The target is a recombinase domain-containing protein from Enterobacter sp. CC120223-11.

Target sequence: MRSHNESLMKSVRAKAAWDRKIIEAVQNGTMISSKMPMWLKNFDNRYQVIQEKADLIIRCLEWYRDGLTTGEIVKRIGDPNWQMVTVSRLVRDRRLLGDHKCYHDEIIYNVYPRVIDDDLFLTANCMIDRVMLEKKKPAEDLLLESDVVQKVFQLYESGFSSDAIVKRLPKG

Starting minibinder: MPEEEERRYLRKARRYRRRARLLRDVLRELREYYRESGFRGPPRERRAFNGLYRSISRLYKQIFYLYFYYLRRIRRLRRRRRR

Modelled complex:
């Protein structure tokens, strides 16, 4: 009885503490985790970009977008700490965009310093399936003309907020 | 006619490039809207925004896939002409 109530209260307090930590990170730029990705360091309880590593990651994703394999990229870098799995993880790592993935797959934006723009990340990420790109003609019809795409652009051009856009999109 | 086919592929590639760039700008603006509303919005609205952002991101990748496909076709046509 008492052990169950104490466990529940600890869970409530832990969630509240985590929420406060995320709010602080979003508002004031404080760190949400002591675990450091390779391009960040802790400086005065804030993330600071290690620019030479960020620049190498940018080149890495540019090469990947341009069609180089992870093996070719590792060979070009020539650093034994860079393995093929390192490159594979980086092209999937949303922290490069400043994103933190939370419980229930919610994404918190603008938590990490942004290193790479959307264009490079998304186009490099698209190349994960490069074998499919070479062997399969994509379905060409109506991707750009789907009701959802047209609706998003119409609402955006009309000035609707993100909440208003979501309310007006078809749910399925 | 290889030259006509290349011109057709170039037109398709340019169309997809322009549309991809527009969606990229929409994604950038959506991030700014999310930043302004902050973490504190109701959970339902946050999840709905995440869903919308993912849907637009997926569409952007599909359009880039088509753009890249036609670029590769153009390269193949140009290589055949040089031989």
């Amino acid at each position: 009885m008492r052990s169950h109530n104490e466990s529940l209260m600890k869970s409530v307090r832990a969630k509240a503490a985590w929420d406060r930590k995320i709010i602080e990170a979003v508002q004031n730029g404080t760190m949400i985790s002591s675990k450091m990705p390779m391009w960040l360091k802790n400086f005065d309880n804030r993330y600071q970009v290690i620019q030479e590593k960020a620049d190498l990651i940018i080149r890495c994703l540019e090469w990947y977008r341009d069609g180089l394999t992870t093996g070719e990229i590792v060979k070009r870098i020539g650093d034994p700490n860079w393995q093929m799995v390192t490159v594979s993880r980086l092209v999937r790592d949303r922290r490069l965009l400043g994103d933190h993935k939370c419980y229930h797959d919610e994404i918190i934006y603008n938590v990490y310093p942004r290193v790479i723009d959307d264009d490079l990340f998304l186009t490099a990420n698209c190349m994960i399936d490069r074998v499919m790109l070479e062997k399969k003609k994509p379905a060409e019809d109506l991707l750009l003309e789907s009701d959802v795409v047209q609706k998003v652009f119409q609402l955006y051009e009309s000035g609707f907020s993100s909440d208003a856009i979501v309310k007006r999109l078809p749910k399925g | 006619m290889p030259e006509e086919e290349e011109r057709r592929y170039l037109r398709k590639a340019r169309r997809y490039r322009r549309r991809a760039r527009l969606l990229r700008d929409v994604l950038r603006e959506l991030r700014e809207y999310y930043r302004e509303s902050g973490f504190r919005g109701p959970p339902r609205e946050r999840r709905a925004f995440n869903g919308l952002y993912r849907s637009i991101s997926r569409l952007y990748k599909q359009i880039f896939y088509l753009y890249f496909y036609y670029l590769r076709r153009i390269r193949r046509l140009r290589r055949r002409r040089r031989r």

All structures and binding effects described here were computed, and none was measured.

## Mutant 1: positions 50 and 65

Changing asparagine 50 to phenylalanine and tyrosine 65 to isoleucine, both in the binder's second helix, weakened predicted binding. Asn50 had hydrogen-bonded to the backbone of target Ile107, which phenylalanine's side chain cannot do, and Tyr65 had rested on target Cys126, Leu133 and Pro138. The mutant had no reliable pose, and the starting design remained the current lead.

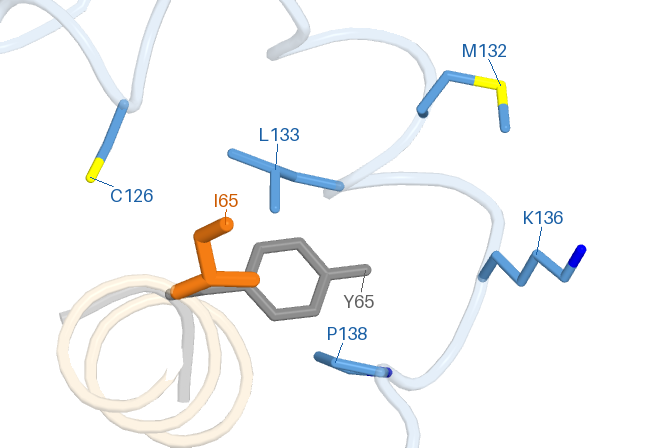
Tyrosine 65 to isoleucine near target Cys126, Leu133 and Pro138, with the old side chain gray, the new one orange and target residues blue. Only one of the repeated predictions is pictured each time, with dashes for its possible hydrogen bonds; the description keeps to bonds found in a majority of the models.

## Mutant 2: position 38

With glycine 38 changed to isoleucine, the target was predicted to be held far more tightly. Gly38, at the end of the first helix, had no steady contact, and Ile38 only grazed target Lys171. Elsewhere, binder Leu27, Tyr33 and Ser57 gained packing on target Asp118, Val166 and Leu122, respectively. Replacing a flexible glycine may have steadied the helix end, since the direct contact explained little. This mutant became the current lead.

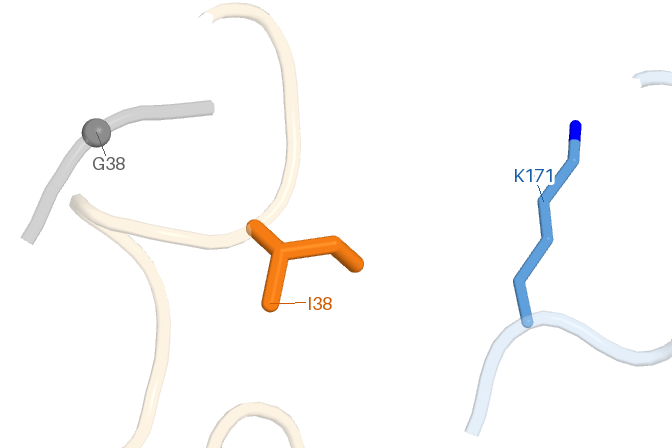
Glycine 38 to isoleucine beside target Lys171, with the old binder laid onto the new pose.

## Mutant 3: positions 31, 53 and 56

Arginine 31 to tyrosine, tyrosine 53 to phenylalanine and isoleucine 56 to tryptophan together appeared to compromise predicted binding severely. First-helix Arg31 had formed salt bridges with target Asp99 and Asp118. On the second helix, Tyr53 had also hydrogen-bonded to that Asp118, while Ile56 had no steady partner. No dependable pose emerged. Removing both the charge and the hydroxyl may have left the aspartate unsatisfied, though tryptophan's bulk was another possible cause.

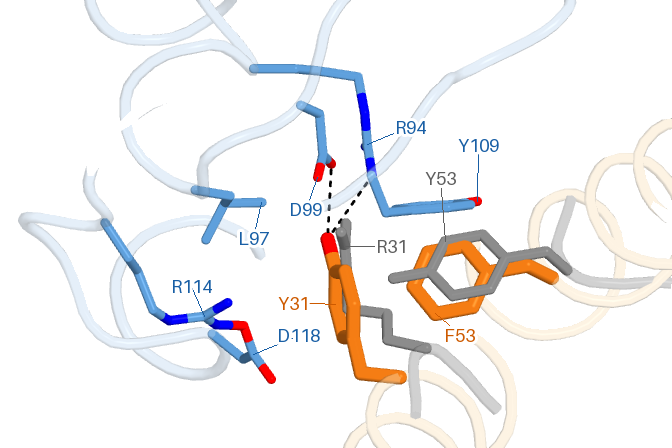
Arginine 31 to tyrosine and tyrosine 53 to phenylalanine, with target Asp99, Tyr109 and Asp118.

## Mutant 4: positions 16, 30 and 59

Changing tyrosine 16 to lysine, leucine 30 to methionine and leucine 59 to tyrosine increased the binder's predicted affinity. On the first helix, Lys16 gave up tyrosine's hydrogen bond to target Glu140 and merely brushed Leu143, while the longer Met30 reached past target Val166 to Leu169. Second-helix Tyr59 kept leucine's packing on target Leu143, Val149 and Phe153, extended it to Leu144 and Glu145, and hydrogen-bonded to that glutamate. Binder Arg19 also gained a salt bridge there. No change could be credited alone, and all three entered the current lead.

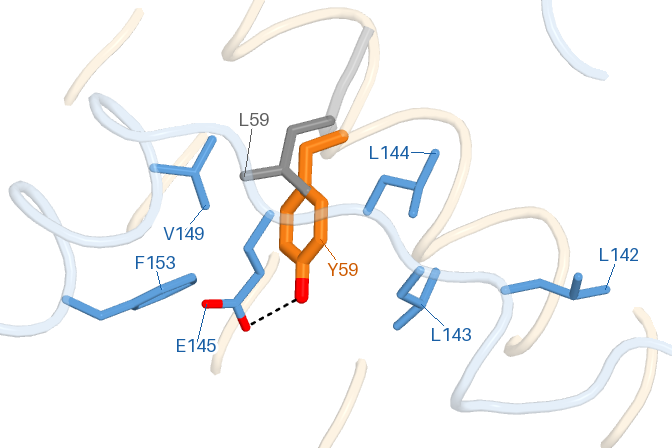
Leucine 59 to tyrosine among target Leu143, Glu145, Val149 and Phe153.

## Mutant 5: position 29

Introducing glutamate 29 to leucine sharply decreased predicted affinity. First-helix Glu29 had lain against target Ser162, Asp163 and Val166. Leucine touched Ser162 and Ile165 instead, the pose shifted, and binder Arg19 traded target Glu145 for Glu140 and left Phe153. Despite the acidic neighbor, this partly polar site seemed to suit glutamate better than a branched hydrophobic side chain.

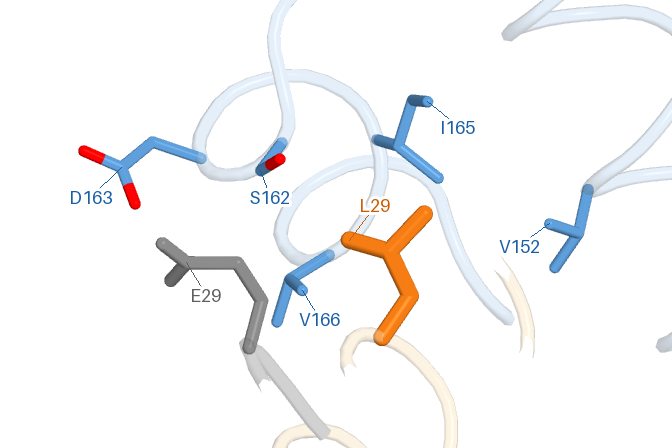
Glutamate 29 to leucine near target Ser162, Asp163, Ile165 and Val166.

## Mutant 6: positions 19 and 50

Changing arginine 19 to tryptophan and asparagine 50 to isoleucine was predicted to impair binding badly. First-helix Arg19 had paired with target Glu145 and leaned on Phe153, while Asn50 had hydrogen-bonded to target Ile107 and Tyr109. The mutant could not be placed with confidence. As in mutant 1, a nonpolar residue at 50 may have left the target's strand without a partner, but neither mutant isolated that change.

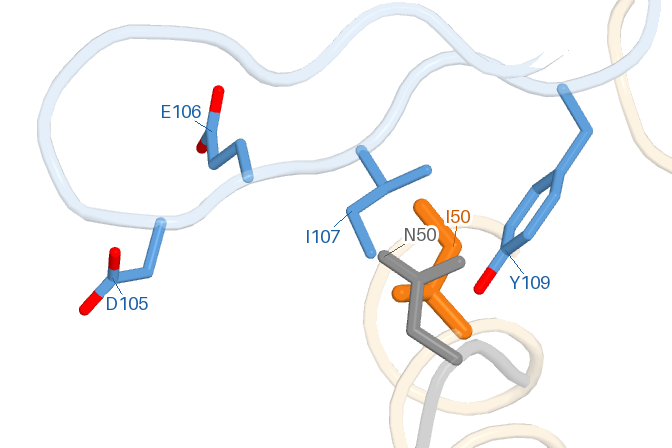
Asparagine 50 to isoleucine beside target Glu106, Ile107 and Tyr109.

## Mutant 7: position 39

Changing phenylalanine 39 to histidine left predicted binding essentially unchanged. From the loop between the helices, Phe39 had covered target Ile22, Ile23, Val26 and Ile108. The smaller, more polar ring kept only Ile23 and Val26, but a new salt bridge from binder Arg46 to target Asp19 may have helped compensate. The current lead kept phenylalanine.

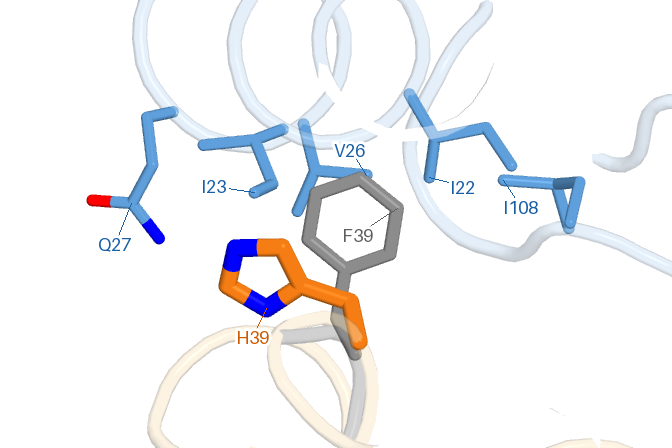
Phenylalanine 39 to histidine against target Ile22, Ile23, Val26 and Ile108.

## Mutant 8: positions 33, 44 and 62

With tyrosine 33 changed to alanine, arginine 44 to valine and glutamine 62 to leucine, the predicted hold on the target was much weaker. First-helix Tyr33 had spanned target Val166, Lys167 and Lys171, whereas alanine scarcely reached Val166. On the second helix, position 44 had no steady contact either way, and position 62 stayed on target Leu143. Losing the ring's broad surface was the likeliest cause, though it was not tested alone.

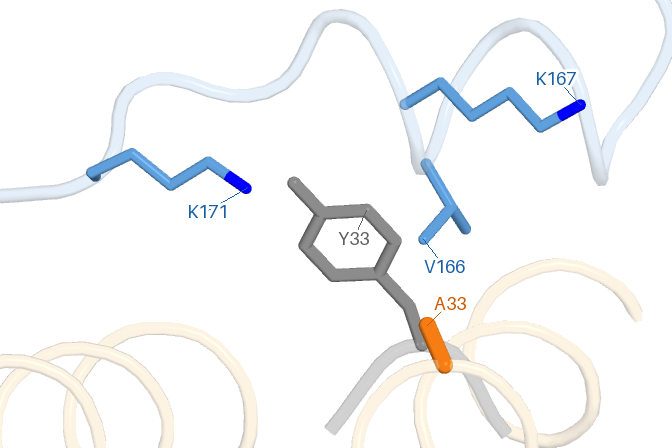
Tyrosine 33 to alanine near target Val166, Lys167 and Lys171.

## Mutant 9: positions 59 and 70

Tyrosine 59 to leucine with tyrosine 70 to phenylalanine appeared to reduce predicted binding. Both second-helix changes removed a hydroxyl bonded to a target glutamate, Glu145 for Tyr59 and Glu140 for Tyr70. Leu59 retained only target Val149 and Phe153, and binder Arg19 lost its salt bridge. Like mutant 4, this suggested that the acidic rim of this hydrophobic patch favored tyrosine.

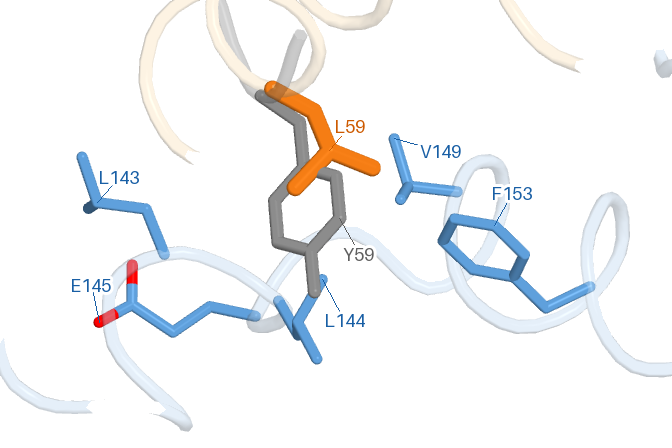
Tyrosine 59 to leucine with target Leu143, Glu145, Val149 and Phe153.

## Mutant 10: positions 27 and 29

In the first helix, changing leucine 27 to alanine and glutamate 29 to leucine greatly decreased predicted affinity. Leu27 had packed against target Asp118, and Glu29 against target Ser162, Asp163 and Val166. No credible pose was found. Leu29 had already been costly alone, so the effect of shortening position 27 remained unknown.

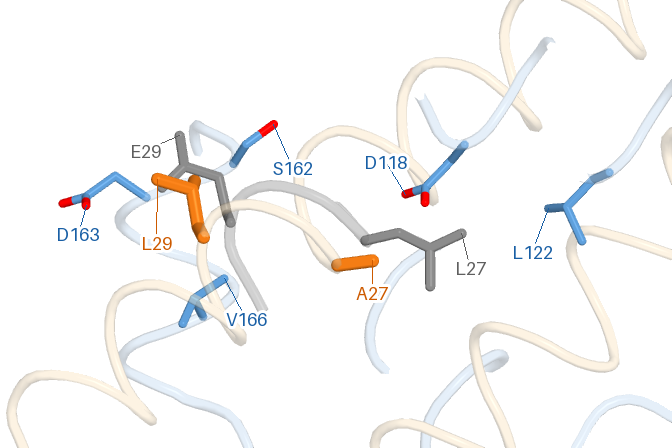
Leucine 27 to alanine and glutamate 29 to leucine, with target Asp118, Ser162, Asp163 and Val166.

## Mutant 11: positions 34 and 69

Introducing tyrosine 34 to arginine and tyrosine 69 to tryptophan lowered predicted affinity. First-helix Tyr34 had covered target Ile108 and Tyr109, but arginine kept only Tyr109. Second-helix Trp69 met the same target residues as tyrosine, Lys137 and Pro138. The contacts therefore pointed toward position 34, where a flat ring probably fitted the strand's nonpolar surface better.

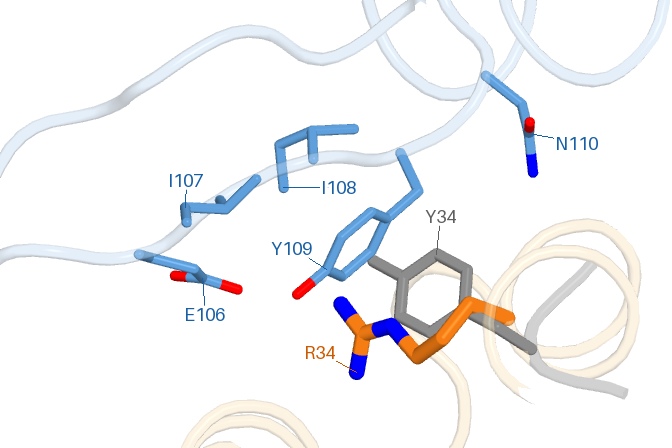
Tyrosine 34 to arginine beside target Ile108 and Tyr109.

## Mutant 12: positions 31, 56 and 65

Changing arginine 31 to lysine, isoleucine 56 to leucine and tyrosine 65 to glycine was expected to weaken binding. Lys31 preserved the salt bridges to target Asp99 and Asp118 but lost arginine's hydrogen bond to the Leu97 backbone. Leu56 extended its packing from target Val148 to Val149 and Val152, while Gly65 lost target Leu133. The lost bond, the lost ring or glycine's tendency to loosen a helix could have outweighed the added packing.

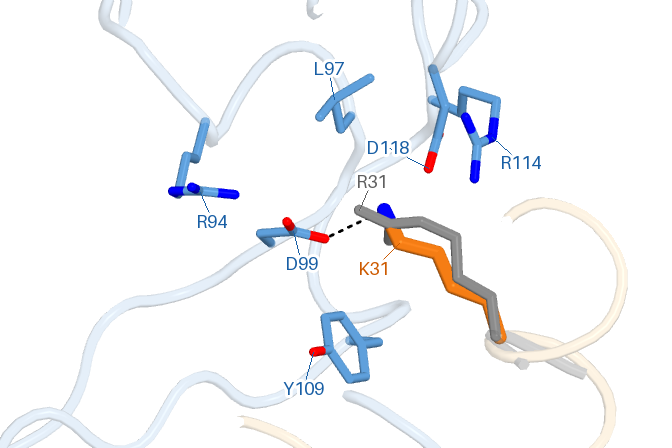
Arginine 31 to lysine among target Leu97, Asp99, Arg114 and Asp118.

## Mutant 13: positions 29 and 60

When glutamate 29 to alanine and tyrosine 60 to histidine were introduced, predicted binding fell. Ala29 kept target Ser162 and Val166 but no longer reached Asp163. Second-helix His60 stayed on target Leu122 but lost tyrosine's packing and hydrogen bond with Asp119. Binder Tyr53 also lost its bond to target Asp118. Both replacements were shorter, and lost reach at either site could have mattered.

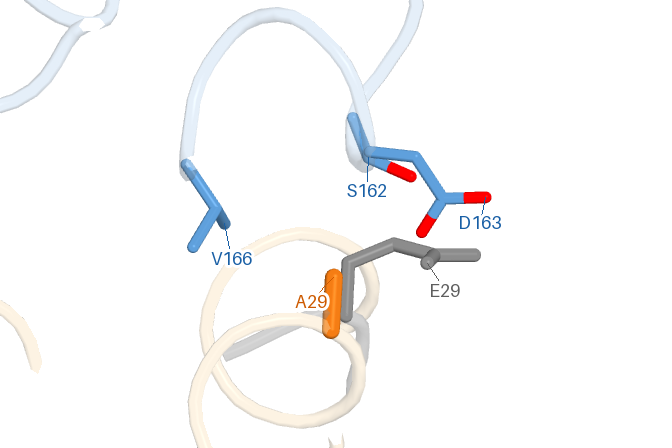
Glutamate 29 to alanine near target Ser162, Asp163 and Val166.

## Mutant 14: positions 43 and 49

With proline 43 changed to arginine and phenylalanine 49 to tyrosine, the target was predicted to be held more tightly. Early in the second helix, Pro43 had no steady contact, and Arg43 just skimmed target Tyr103, His104 and Glu106. Tyr49 kept a faint contact with target Tyr109 and added one with Val166. Further along, binder Tyr60 and Phe64 gained packing on target Thr123 and Cys126, respectively. A positive charge near the glutamate may have helped, but such light contacts did not settle the cause. Both changes joined the current lead.

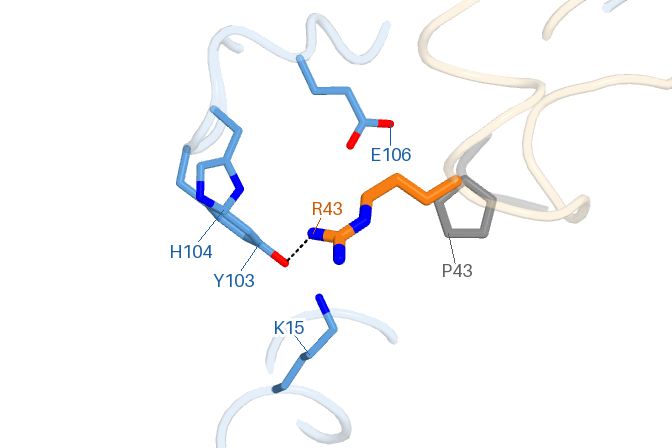
Proline 43 to arginine near target Tyr103, His104 and Glu106.

## Mutant 15: position 47

Arginine 47 to lysine appeared neutral for predicted binding. This second-helix residue kept its charge and its packing on target Glu106, and added a hydrogen bond to the His104 backbone, while binder Tyr60 lost target Thr123. Either long basic side chain seemed acceptable, and the current lead retained arginine.

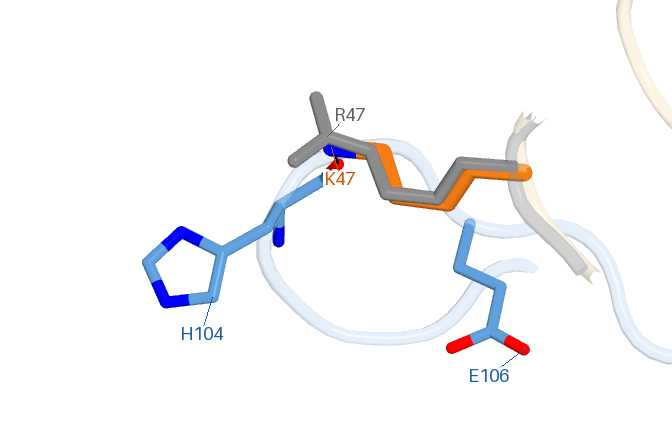
Arginine 47 to lysine beside target His104 and Glu106.

## Mutant 16: positions 45 and 54

In the second helix, changing glutamate 45 to leucine and arginine 54 to phenylalanine decreased predicted affinity. Glu45 had only grazed target Lys171, and Arg54 target Asp105. Leu45 remained marginal, Phe54 had no steady contact, and binder Met30 and Ile38 lost target Leu169 and Lys171, respectively. Each change removed a charge near an opposite one, which may have mattered even without close contact.

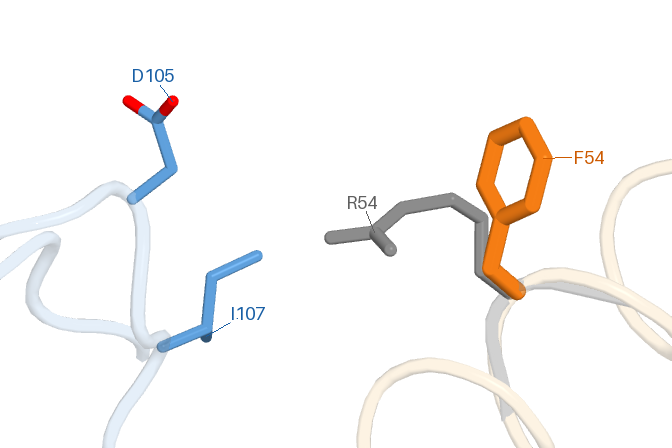
Arginine 54 to phenylalanine near target Asp105 and Ile107.

## Mutant 17: positions 16, 24 and 43

Introducing lysine 16 to arginine, arginine 24 to phenylalanine and arginine 43 to glutamine cut predicted affinity steeply. In the current lead, Lys16 by then formed a salt bridge with target Glu140, first-helix Arg24 lay against target Asp119, and Arg43 sat near target Glu106. The mutant gave no trustworthy pose. Position 16 kept its charge, so losing the other positive charges beside acidic residues was a plausible but unproven explanation.

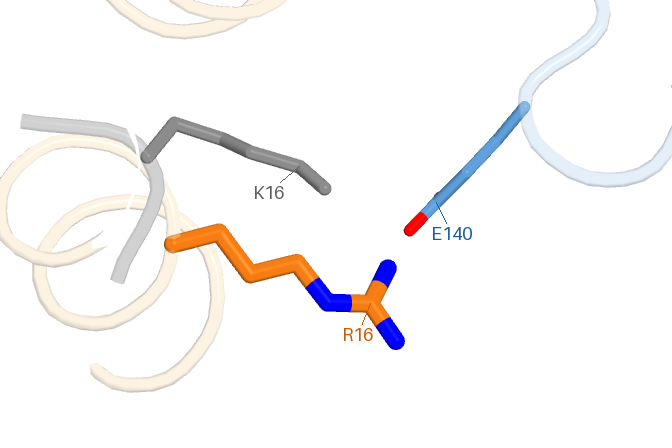
Lysine 16 to arginine beside target Glu140, with the mutant laid onto the earlier design's pose.

## Mutant 18: positions 19 and 34

Changing arginine 19 to methionine and tyrosine 34 to leucine was predicted to weaken binding greatly. Met19 still packed on target Phe153 but could not form the salt bridge with Glu145. Leu34, like arginine before it, kept target Tyr109 and lost Ile108. This fitted a preference for charge at 19 and a ring at 34, although neither was isolated.

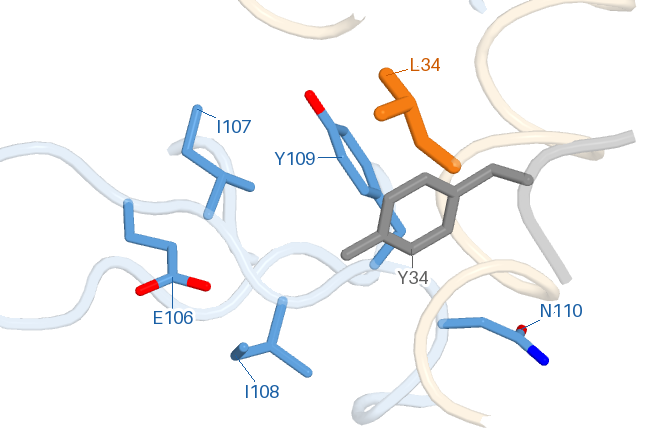
Tyrosine 34 to leucine beside target Ile108 and Tyr109.

## What the predictions favored

The best design was mutant 14, with a confident modelled interface and predicted binding far above that of the start. It carried Lys16, Met30, Ile38, Arg43, Tyr49 and Tyr59.

Final sequence: MPEEEERRYLRKARRKRRRARLLRDVLREMREYYRESIFRGPRRERRAYNGLYRSISRYYKQIFYLYFYYLRRIRRLRRRRRR

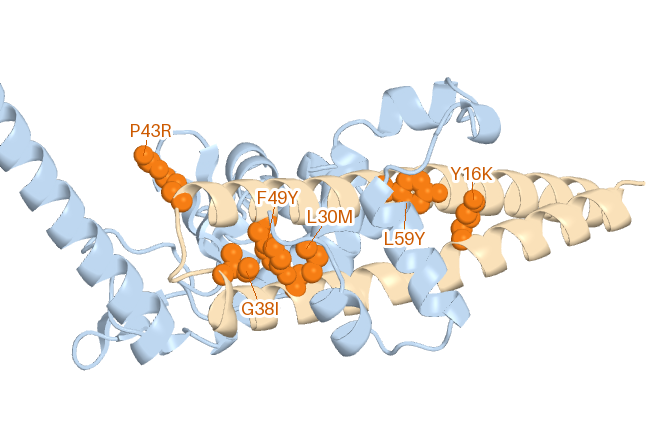
The whole final complex, with the target pale blue, the binder pale orange and side chains that differ from the start as orange spheres.

The predictions favored basic or hydrogen-bonding side chains facing the target's acidic residues. Binder Lys16 and Tyr70 met Glu140, Arg19 and Tyr59 met Glu145, Arg31 and Tyr53 met Asp118, and Arg24 and Tyr60 met Asp119. Binder Asn50 supplied an amide for the target's Ile107 backbone.

Nonpolar surfaces were best served by large side chains: binder Met30 and Tyr33 at target Val166, Tyr34 at Ile108 and Tyr109, and Tyr65 at Leu133. The clearest single-change preferences were isoleucine over glycine at binder position 38 and glutamate over leucine at 29. Histidine at 39 and lysine at 47 were tolerated.

The predictions argued against trimming the interface tyrosines or swapping charged and hydrogen-bonding residues for hydrophobic ones, even at the edges. Most of that evidence came from combined changes, so it supported the overall pattern more firmly than any one position.